Q: What is the target, and how does the starting design sit on it?

A: The target is a response regulatory domain-containing protein from Chloroflexota, possibly just one domain of it.

Target sequence: MRRLQILFVDNDANVHSRMQQALERDFAVQCVRSIHEAVSYLNAPVLPDILITEVMIGQENGLDLCRYVRGISTLRHLPIMLLTSRTALQDKVAGFSAGADDYVVKPFDPHHLTARIRLLSRIKRIERKASNNPGINA

Starting binder: ERDFDDFDEALLRELRRLRRRYRRMRRLFREAVERFNARYPSGGGDDDDGDDWPPFFEEIDREYFKPRERMLEEFIDELEFRRRRKHQ

Predicted starting complex, target first:
């Protein structure tokens, strides 16, 4: 059985440590600090199963990463979770409008985060299968 | 309180687009879960890939779809109320 592969994008190395600690029992976690690094990983032959990104990545906007992913056909159905301290409804709407599938506010409960990751992965897998095999009679 | 303006109109349009997207996703997901459960009754997934497959639509609807739709509905209702008040 293969563990789900997570690409986590956040400029803060302390958050990387917390993310690894929270998720390493259940997932393989690759942490990067910038959109450039994330894009390099996403252009590699083996893709992650889920992208988790902060909205504020230093001076960069994680929503631009979301738009990038959704604009590329091979990445279009990649599950995207935003994990951020921003709590305003306008921030959540902007995240979903940019193509994020879930929005989690820091600080997080590791058990809840693990459950959210598994749920999102299953939802997007079904969405991908529906998109790749549309019913002729639908 | 500020008046309803062109930014608010554009935001309302985007919120309605998102609501349509989530309603479509929910319907497709429900149908997919029902097909899976008909093929594999009473089971979590039959493979051990670390993704437990308890495709209970009601749990997923409660945890994923309903909260997002509720958030969108609340913000849409607030903007529609402001728009209506501007025209009274």
């Amino acid at each position: 059985m293969r563990r789900l592969q997570i690409l986590f994008v956040d400029n803060d190395a302390n958050v990387h440590s917390r993310m690894q600690q929270a998720l390493e029992r259940d997932f393989a976690v690759q942490c990067v600090r910038s959109i450039h690094e994330a894009v390099s990983y996403l252009n590699a032959p083996v893709l992650p199963d889920i992208l988790i990104t902060e909205v504020m990545i230093g001076q960069e906007n994680g929503l631009d990463l979301c738009r990038y992913v959704r604009g590329i056909s091979t990445l279009r159905h990649l599950p995207i979770m935003l994990l951020t301290s921003r709590t305003a409804l306008q921030d959540k709407v902007a995240g979903f409008s940019a193509g994020a599938d879930d929005y989690v506010v820091k600080p997080f409960d590791p058990h809840h985060l693990t459950a959210r990751i598994r749920l999102l992965s299953r939802i997007k897998r079904i969405e991908r299968k529906a998109s790749n095999n549309p019913g002729i009679n639908a | 309180e500020r008046d309803f303006d062109d930014f608010d109109e554009a935001l309302l349009r985007e919120l309605r687009r998102l609501r349509r997207r989530y309603r479509r996703m929910r319907r497709l997901f429900r149908e997919a879960v029902e097909r899976f459960n008909a093929r594999y009754p009473s089971g979590g997934g039959d493979d051990d890939d670390g993704d437990d497959w308890p495709p209970f639509f009601e749990e997923i609807d409660r945890e994923y779809f309903k909260p997002r739709e509720r958030m969108l509905e609340e913000f849409i209702d607030e903007l529609e109320f402001r728009r209506r008040r501007k025209h009274q």

The binder is an 88-residue minibinder with two helices joined by a loop. It has no reliable placement on the target, so its residues have no assignable contacts. Every structure here, and every gain, loss or tie, is a computational estimate rather than a measurement.

Q: The first candidate makes Asp49→Leu and Asp52→Trp in the binder's loop and Ile60→Met in its second helix. Could these boost affinity?

A: No, they are predicted to reduce it. Trading loop charges for hydrophobic bulk leaves the placement uncertain, so the start remains the current lead.

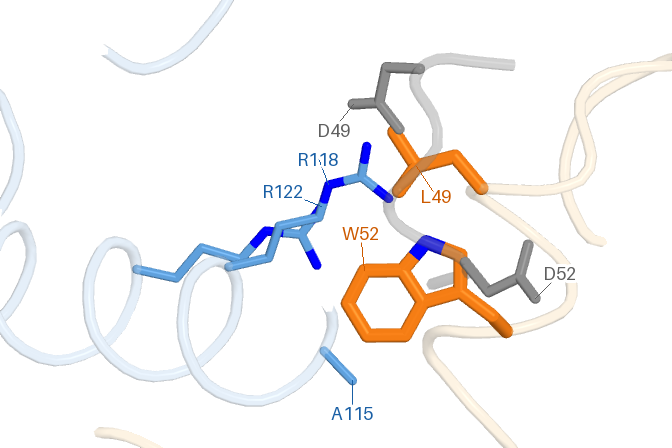
Asp49→Leu and Asp52→Trp near target Ala115, Arg118 and Arg122, with the old binder overlaid on the new pose, old side chains gray, new ones orange and target residues blue. In every panel, a dashed line is a polar contact in that particular model; the text counts only contacts that most of the models share.

Q: Is a candidate with Glu14→Tyr in the first helix and Glu63→Arg in the second predicted to bind better?

A: No, it is predicted worse. The binder loses two acids and stays unplaced, so no contact explains the drop.

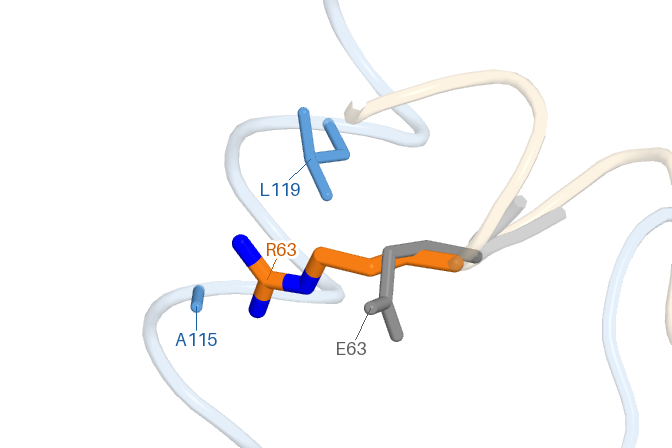
Glu63→Arg near target Ala115 and Leu119.

Q: Is binding impaired by Glu14→Tyr with Leu18→Phe and Phe29→Asp, all in the first helix?

A: Yes, it is predicted to suffer. Two rings are added and another gives way to a charge, with no dependable interface emerging.

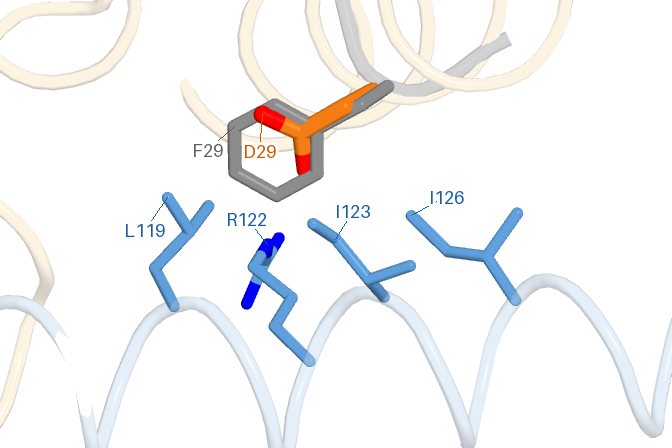
Phe29→Asp near target Leu119, Arg122, Ile123 and Ile126, with the old binder overlaid on the new pose.

Q: Do Leu18→Arg, Arg21→Gln and the loop change Asp48→Asn weaken or strengthen the grip?

A: They weaken the predicted grip. Arginine puts a charge where a hydrophobic side chain was, but the pose is too uncertain to blame it.

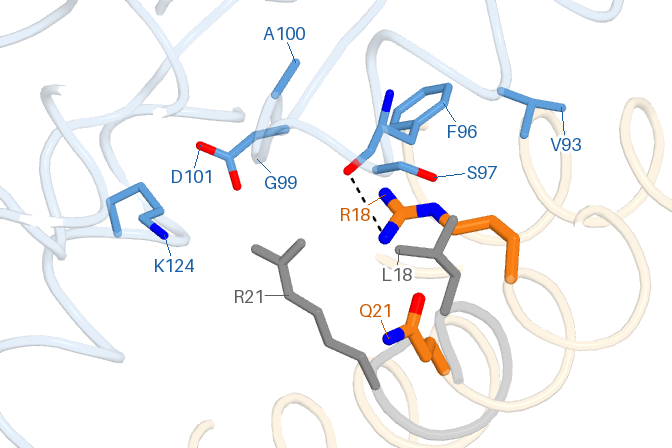
Leu18→Arg and Arg21→Gln near target Val93, Phe96, Ser97 and Asp101.

Q: Could Leu18→Asn with Arg68→Tyr, one in each helix, boost binding?

A: No, the pair likely reduces it. Neither the small amide nor the aromatic ring finds a definite partner.

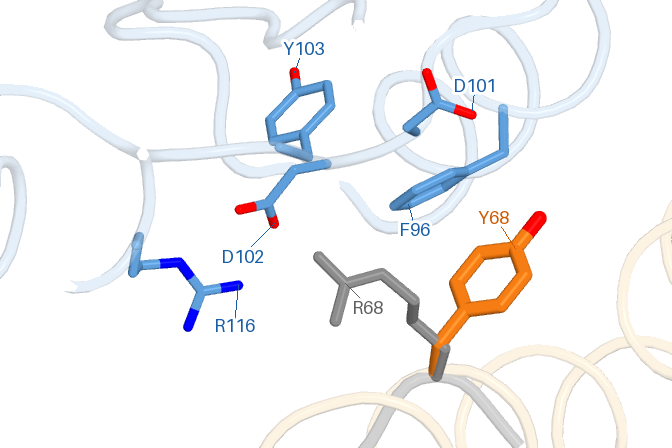
Arg68→Tyr near target Phe96, Asp101, Asp102 and Arg116.

Q: Is the candidate with Glu14→Gln, Arg21→Met and Ile60→Phe predicted to be the better binder?

A: No, it is predicted worse. Removing charges and enlarging a hydrophobic side chain leaves the docking unresolved.

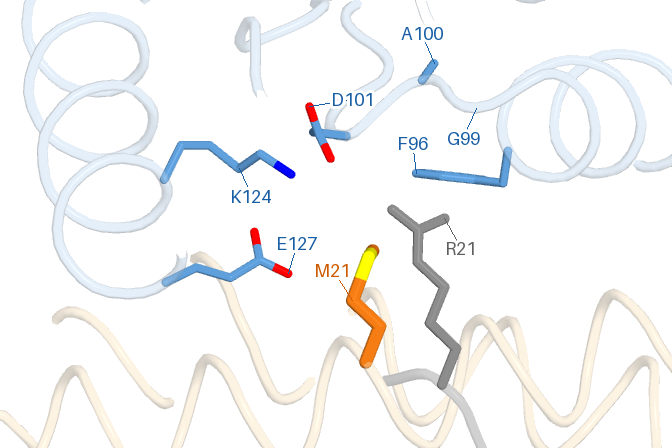
Arg21→Met near target Phe96, Asp101, Lys124 and Glu127.

Q: Is binding impaired by Asp51→Glu in the loop with Ile60→Leu in the second helix?

A: Yes, in the prediction. Both changes are conservative, and there are no trustworthy contacts to account for the loss.

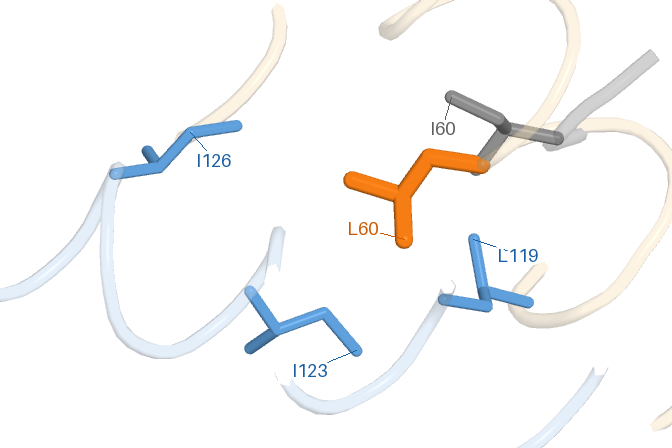
Ile60→Leu near target Leu119, Ile123 and Ile126.

Q: Does Leu18→Ile, with Asp49→Glu and Pro54→Gln in the loop, weaken or strengthen the grip?

A: The set is expected to weaken it. Losing proline may loosen the loop, though with the binder still unplaced that is conjecture.

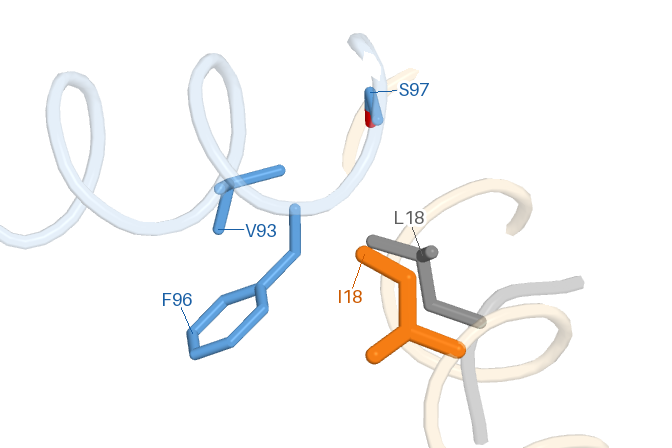
Leu18→Ile near target Val93, Phe96 and Ser97.

Q: Could Leu18→Glu and Ala32→Val in the first helix boost affinity?

A: No, they likely lower it. No clear binding mode appears. Valine suits helices less well than alanine, but its effect isn't isolated.

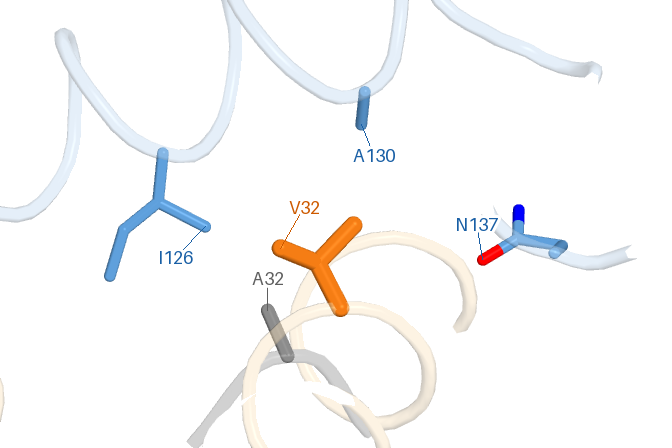
Ala32→Val near target Ile126, Ala130 and Asn137.

Q: Do Glu63→Gln and Arg68→Asp in the second helix make a better binder?

A: No, a worse one is predicted. The charge pattern shifts, including a reversal at 68, without fixing the binder anywhere.

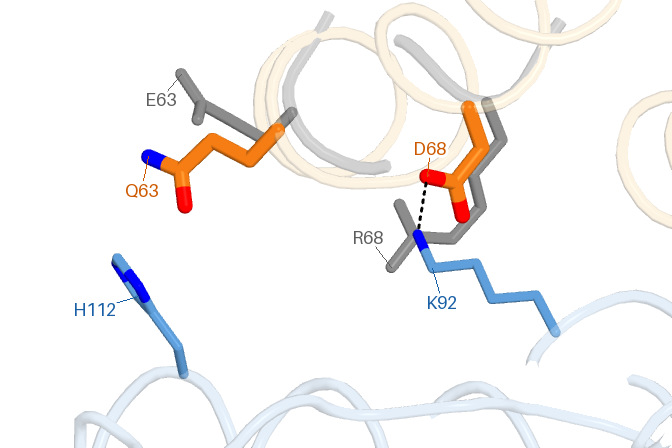
Arg68→Asp and Glu63→Gln near target Lys92 and His112, with the old binder overlaid on the new pose.

Q: Is binding impaired by Arg21→Ile in the first helix with Phe65→Tyr in the second?

A: No, predicted binding is roughly preserved. This is a tie between two poorly placed designs, and neither change is carried forward.

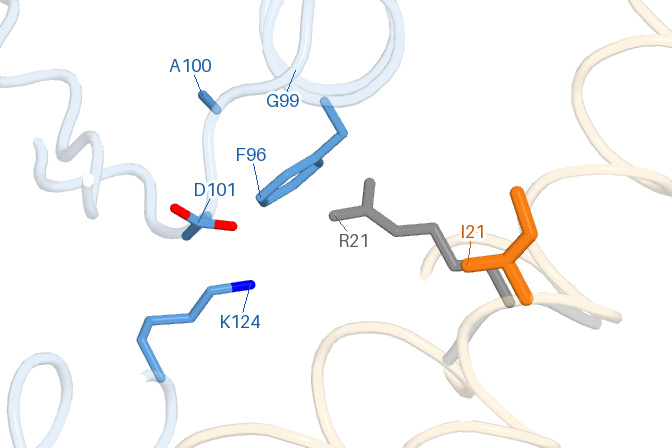
Arg21→Ile near target Phe96, Asp101 and Lys124.

Q: Do Phe29→Trp in the first helix and Asp51→Tyr in the loop weaken or strengthen the grip?

A: They weaken it, by prediction. Larger rings offer more surface to bury, yet no convincing interface forms.

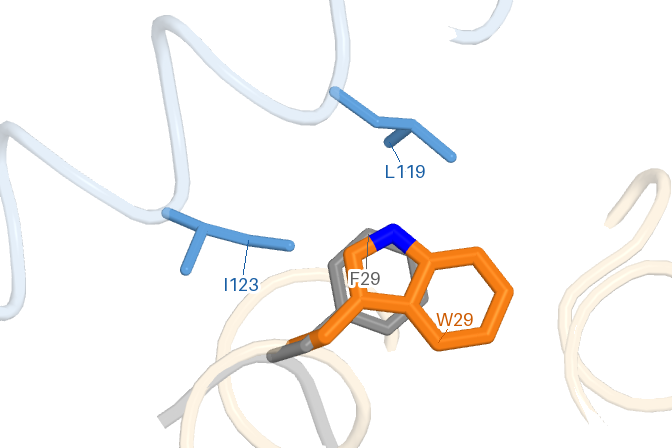
Phe29→Trp near target Leu119 and Ile123, with the old binder overlaid on the new pose.

Q: Could Leu18→Met with Arg21→His, about a helical turn apart, boost binding?

A: No, they likely reduce it, for reasons the uncertain pose cannot show. The start is still the current lead.

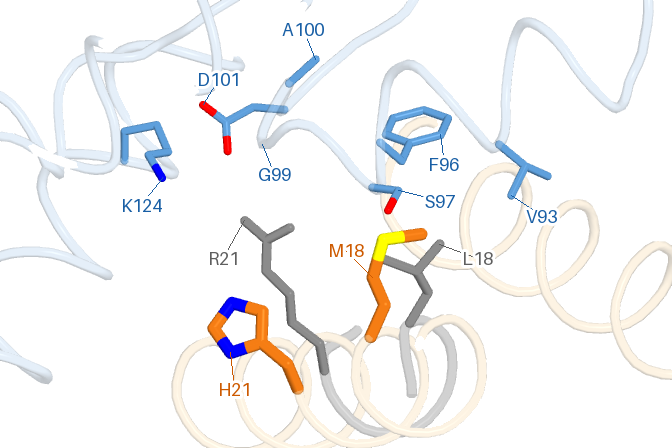
Leu18→Met and Arg21→His near target Val93, Phe96, Ser97 and Asp101.

Q: Met25→Gly and Phe29→His in the first helix come with Tyr64→Phe in the second, none having a known contact beforehand. Is this candidate predicted to be better?

A: Yes, far better, and it becomes the current lead with a well-defined pose. His29 lies against target Ile123, Ile126 and Glu127 and hydrogen-bonds to Glu127. Phe64 nestles against target Leu119, Leu120 and Ile123, while Gly25 makes no lasting contact.

Histidine plausibly suits the border between hydrophobic and acidic surface, and dropping tyrosine's hydroxyl may ease burial at 64. The three changes arrive together, so they share the credit.

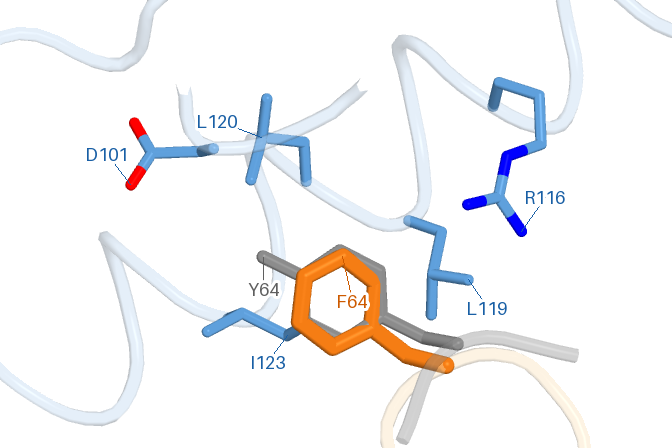
Tyr64→Phe near target Arg116, Leu119, Leu120 and Ile123.

Q: In the current lead, Leu18 rests on target Val93 and Phe96, and loop residue Asp47 only grazes target Met1 and Arg2. Is binding impaired by Leu18→Thr with Asp47→Glu?

A: Yes, predicted binding falls sharply, and the placement becomes unreliable again. Smaller, more polar threonine probably covers that hydrophobic patch poorly, though the loop change may contribute. Neither is kept.

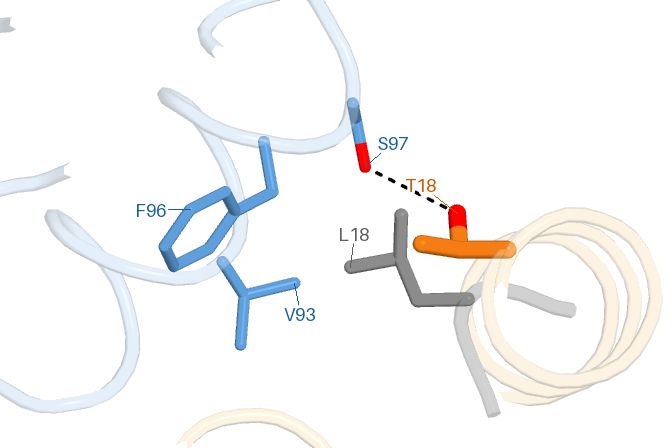
Leu18→Thr near target Val93, Phe96 and Ser97.

Q: Leu72 and Leu79, in the second helix, have no consistent contact with the target. Do Leu72→Phe and Leu79→Ile weaken or strengthen the grip?

A: They strengthen the predicted grip, and both join the current lead. Phe72 meets target Phe96, and Ile79 meets target Leu89. Binder Leu18 loses touch with target Val93, and the backbone of binder Glu63 loses a hydrogen bond to target Arg116. The added hydrophobic packing seems to outweigh those losses, though neither change is tested alone.

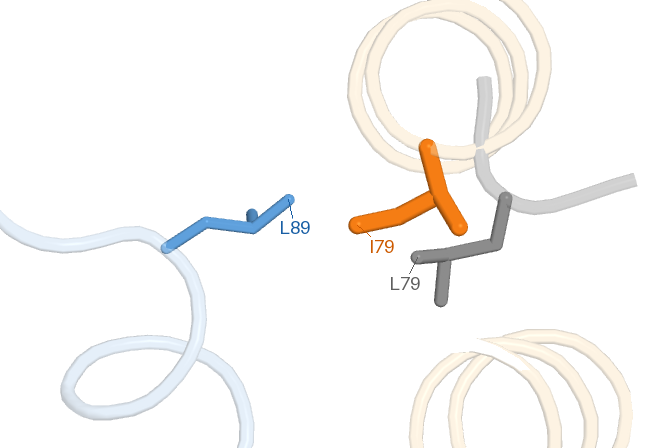
Leu79→Ile near target Leu89.

Q: Binder Phe7 in the first helix touches target Gln90, Tyr40 in the loop touches target Lys129, and Phe72 touches target Phe96. Could Phe7→Ser, Tyr40→Phe and Phe72→Arg boost affinity?

A: No, they likely reduce it greatly, so the current lead stands. The pose shifts, and none of the new residues holds a steady contact. Binder Leu11 also loses target Gln90 and Val93, and binder Glu14 loses Val93. Replacing two packing rings with a small polar group and a charge may unseat the binder, but the loss of Tyr40's hydroxyl could matter too.

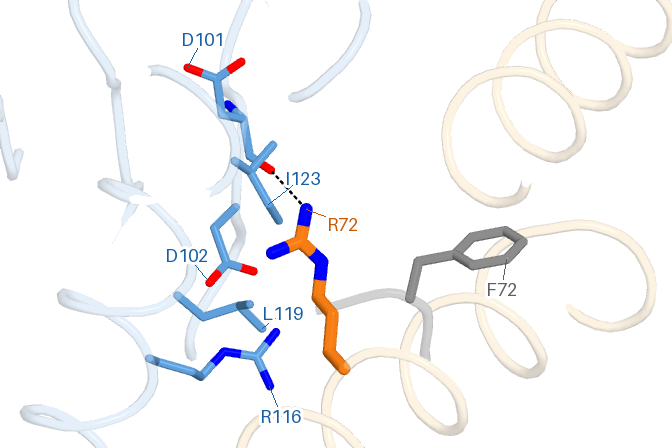
Phe72→Arg near target Asp101, Asp102, Arg116, Leu119 and Ile123, with the old binder overlaid on the new pose.

Q: Binder Phe36, in the first helix, leans on target Ile126 and Lys129, and Phe64 on target Leu119, Leu120 and Ile123. Is the candidate with Phe36→Leu and Phe64→Glu predicted to be better?

A: No, it is predicted comparable and is not adopted. Leu36 keeps both partners and adds target Ala130, while Glu64 keeps Leu119 and Ile123 but loses Leu120. Binder Ala32 loses target Glu127, and binder Arg35 loses its hydrogen bond to the backbone of target Ala130.

Glutamate's methylene groups may preserve some packing, or the two changes may offset each other. Either way, a ring at 64 does not appear essential here.

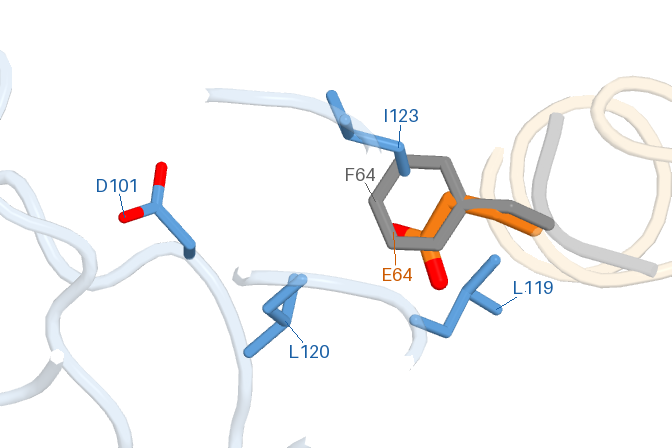
Phe64→Glu near target Asp101, Leu119, Leu120 and Ile123.

Q: Which design is best overall?

A: The one carrying Met25→Gly, Phe29→His, Tyr64→Phe, Leu72→Phe and Leu79→Ile. It has a confidently modelled interface and is predicted to bind far better than the start.

Final binder: ERDFDDFDEALLRELRRLRRRYRRGRRLHREAVERFNARYPSGGGDDDDGDDWPPFFEEIDREFFKPRERMFEEFIDEIEFRRRRKHQ

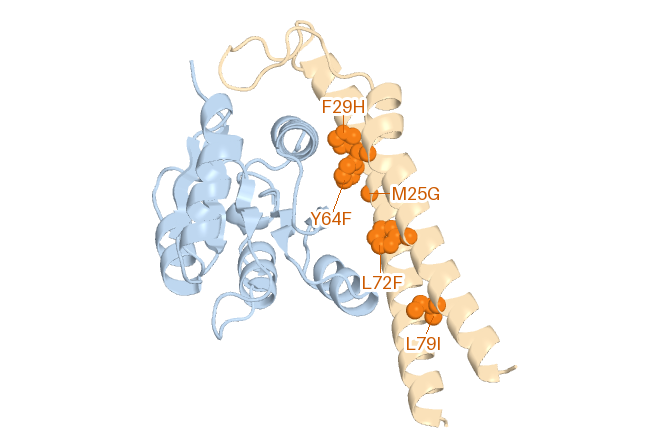
The final complex, with the target pale blue, the binder pale orange and side chains that differ from the start as orange spheres.

Q: What does this target want from a binder?

A: The predictions favor hydrophobic cover over two helical patches. Target Leu89, Val93 and Phe96 take aliphatic or aromatic side chains from binder Leu11, Leu15, Leu18, Met71, Phe72, Phe75 and Ile79, with Phe7 alongside on target Gln90. Target Leu119, Leu120, Ile123 and Ile126 take binder His29, Phe36, Pro55, Ile60 and Phe64. Position 29 seems suited to a ring that also hydrogen-bonds to target Glu127, while 36 and 64 tolerate leucine and glutamate as a pair.

Around these patches, the models favor complementary polar groups. Binder Asp49 forms a salt bridge with target Arg125, and binder Asp51 and Glu59 do so with target Arg122. Binder Arg68 pairs with target Asp102, despite the like charge of target Arg116 nearby. Binder Glu14 hydrogen-bonds to target Ser97, and binder Arg21, Arg35 and Arg39 to the target's backbone. These roles are read from the modelled complex rather than from single changes.

The predictions argue against small polar or charged replacements at binder positions 7, 18 and 72, although each was tried only alongside other changes. They also give little reason to add hydrophobic bulk without a defined surface for it to cover.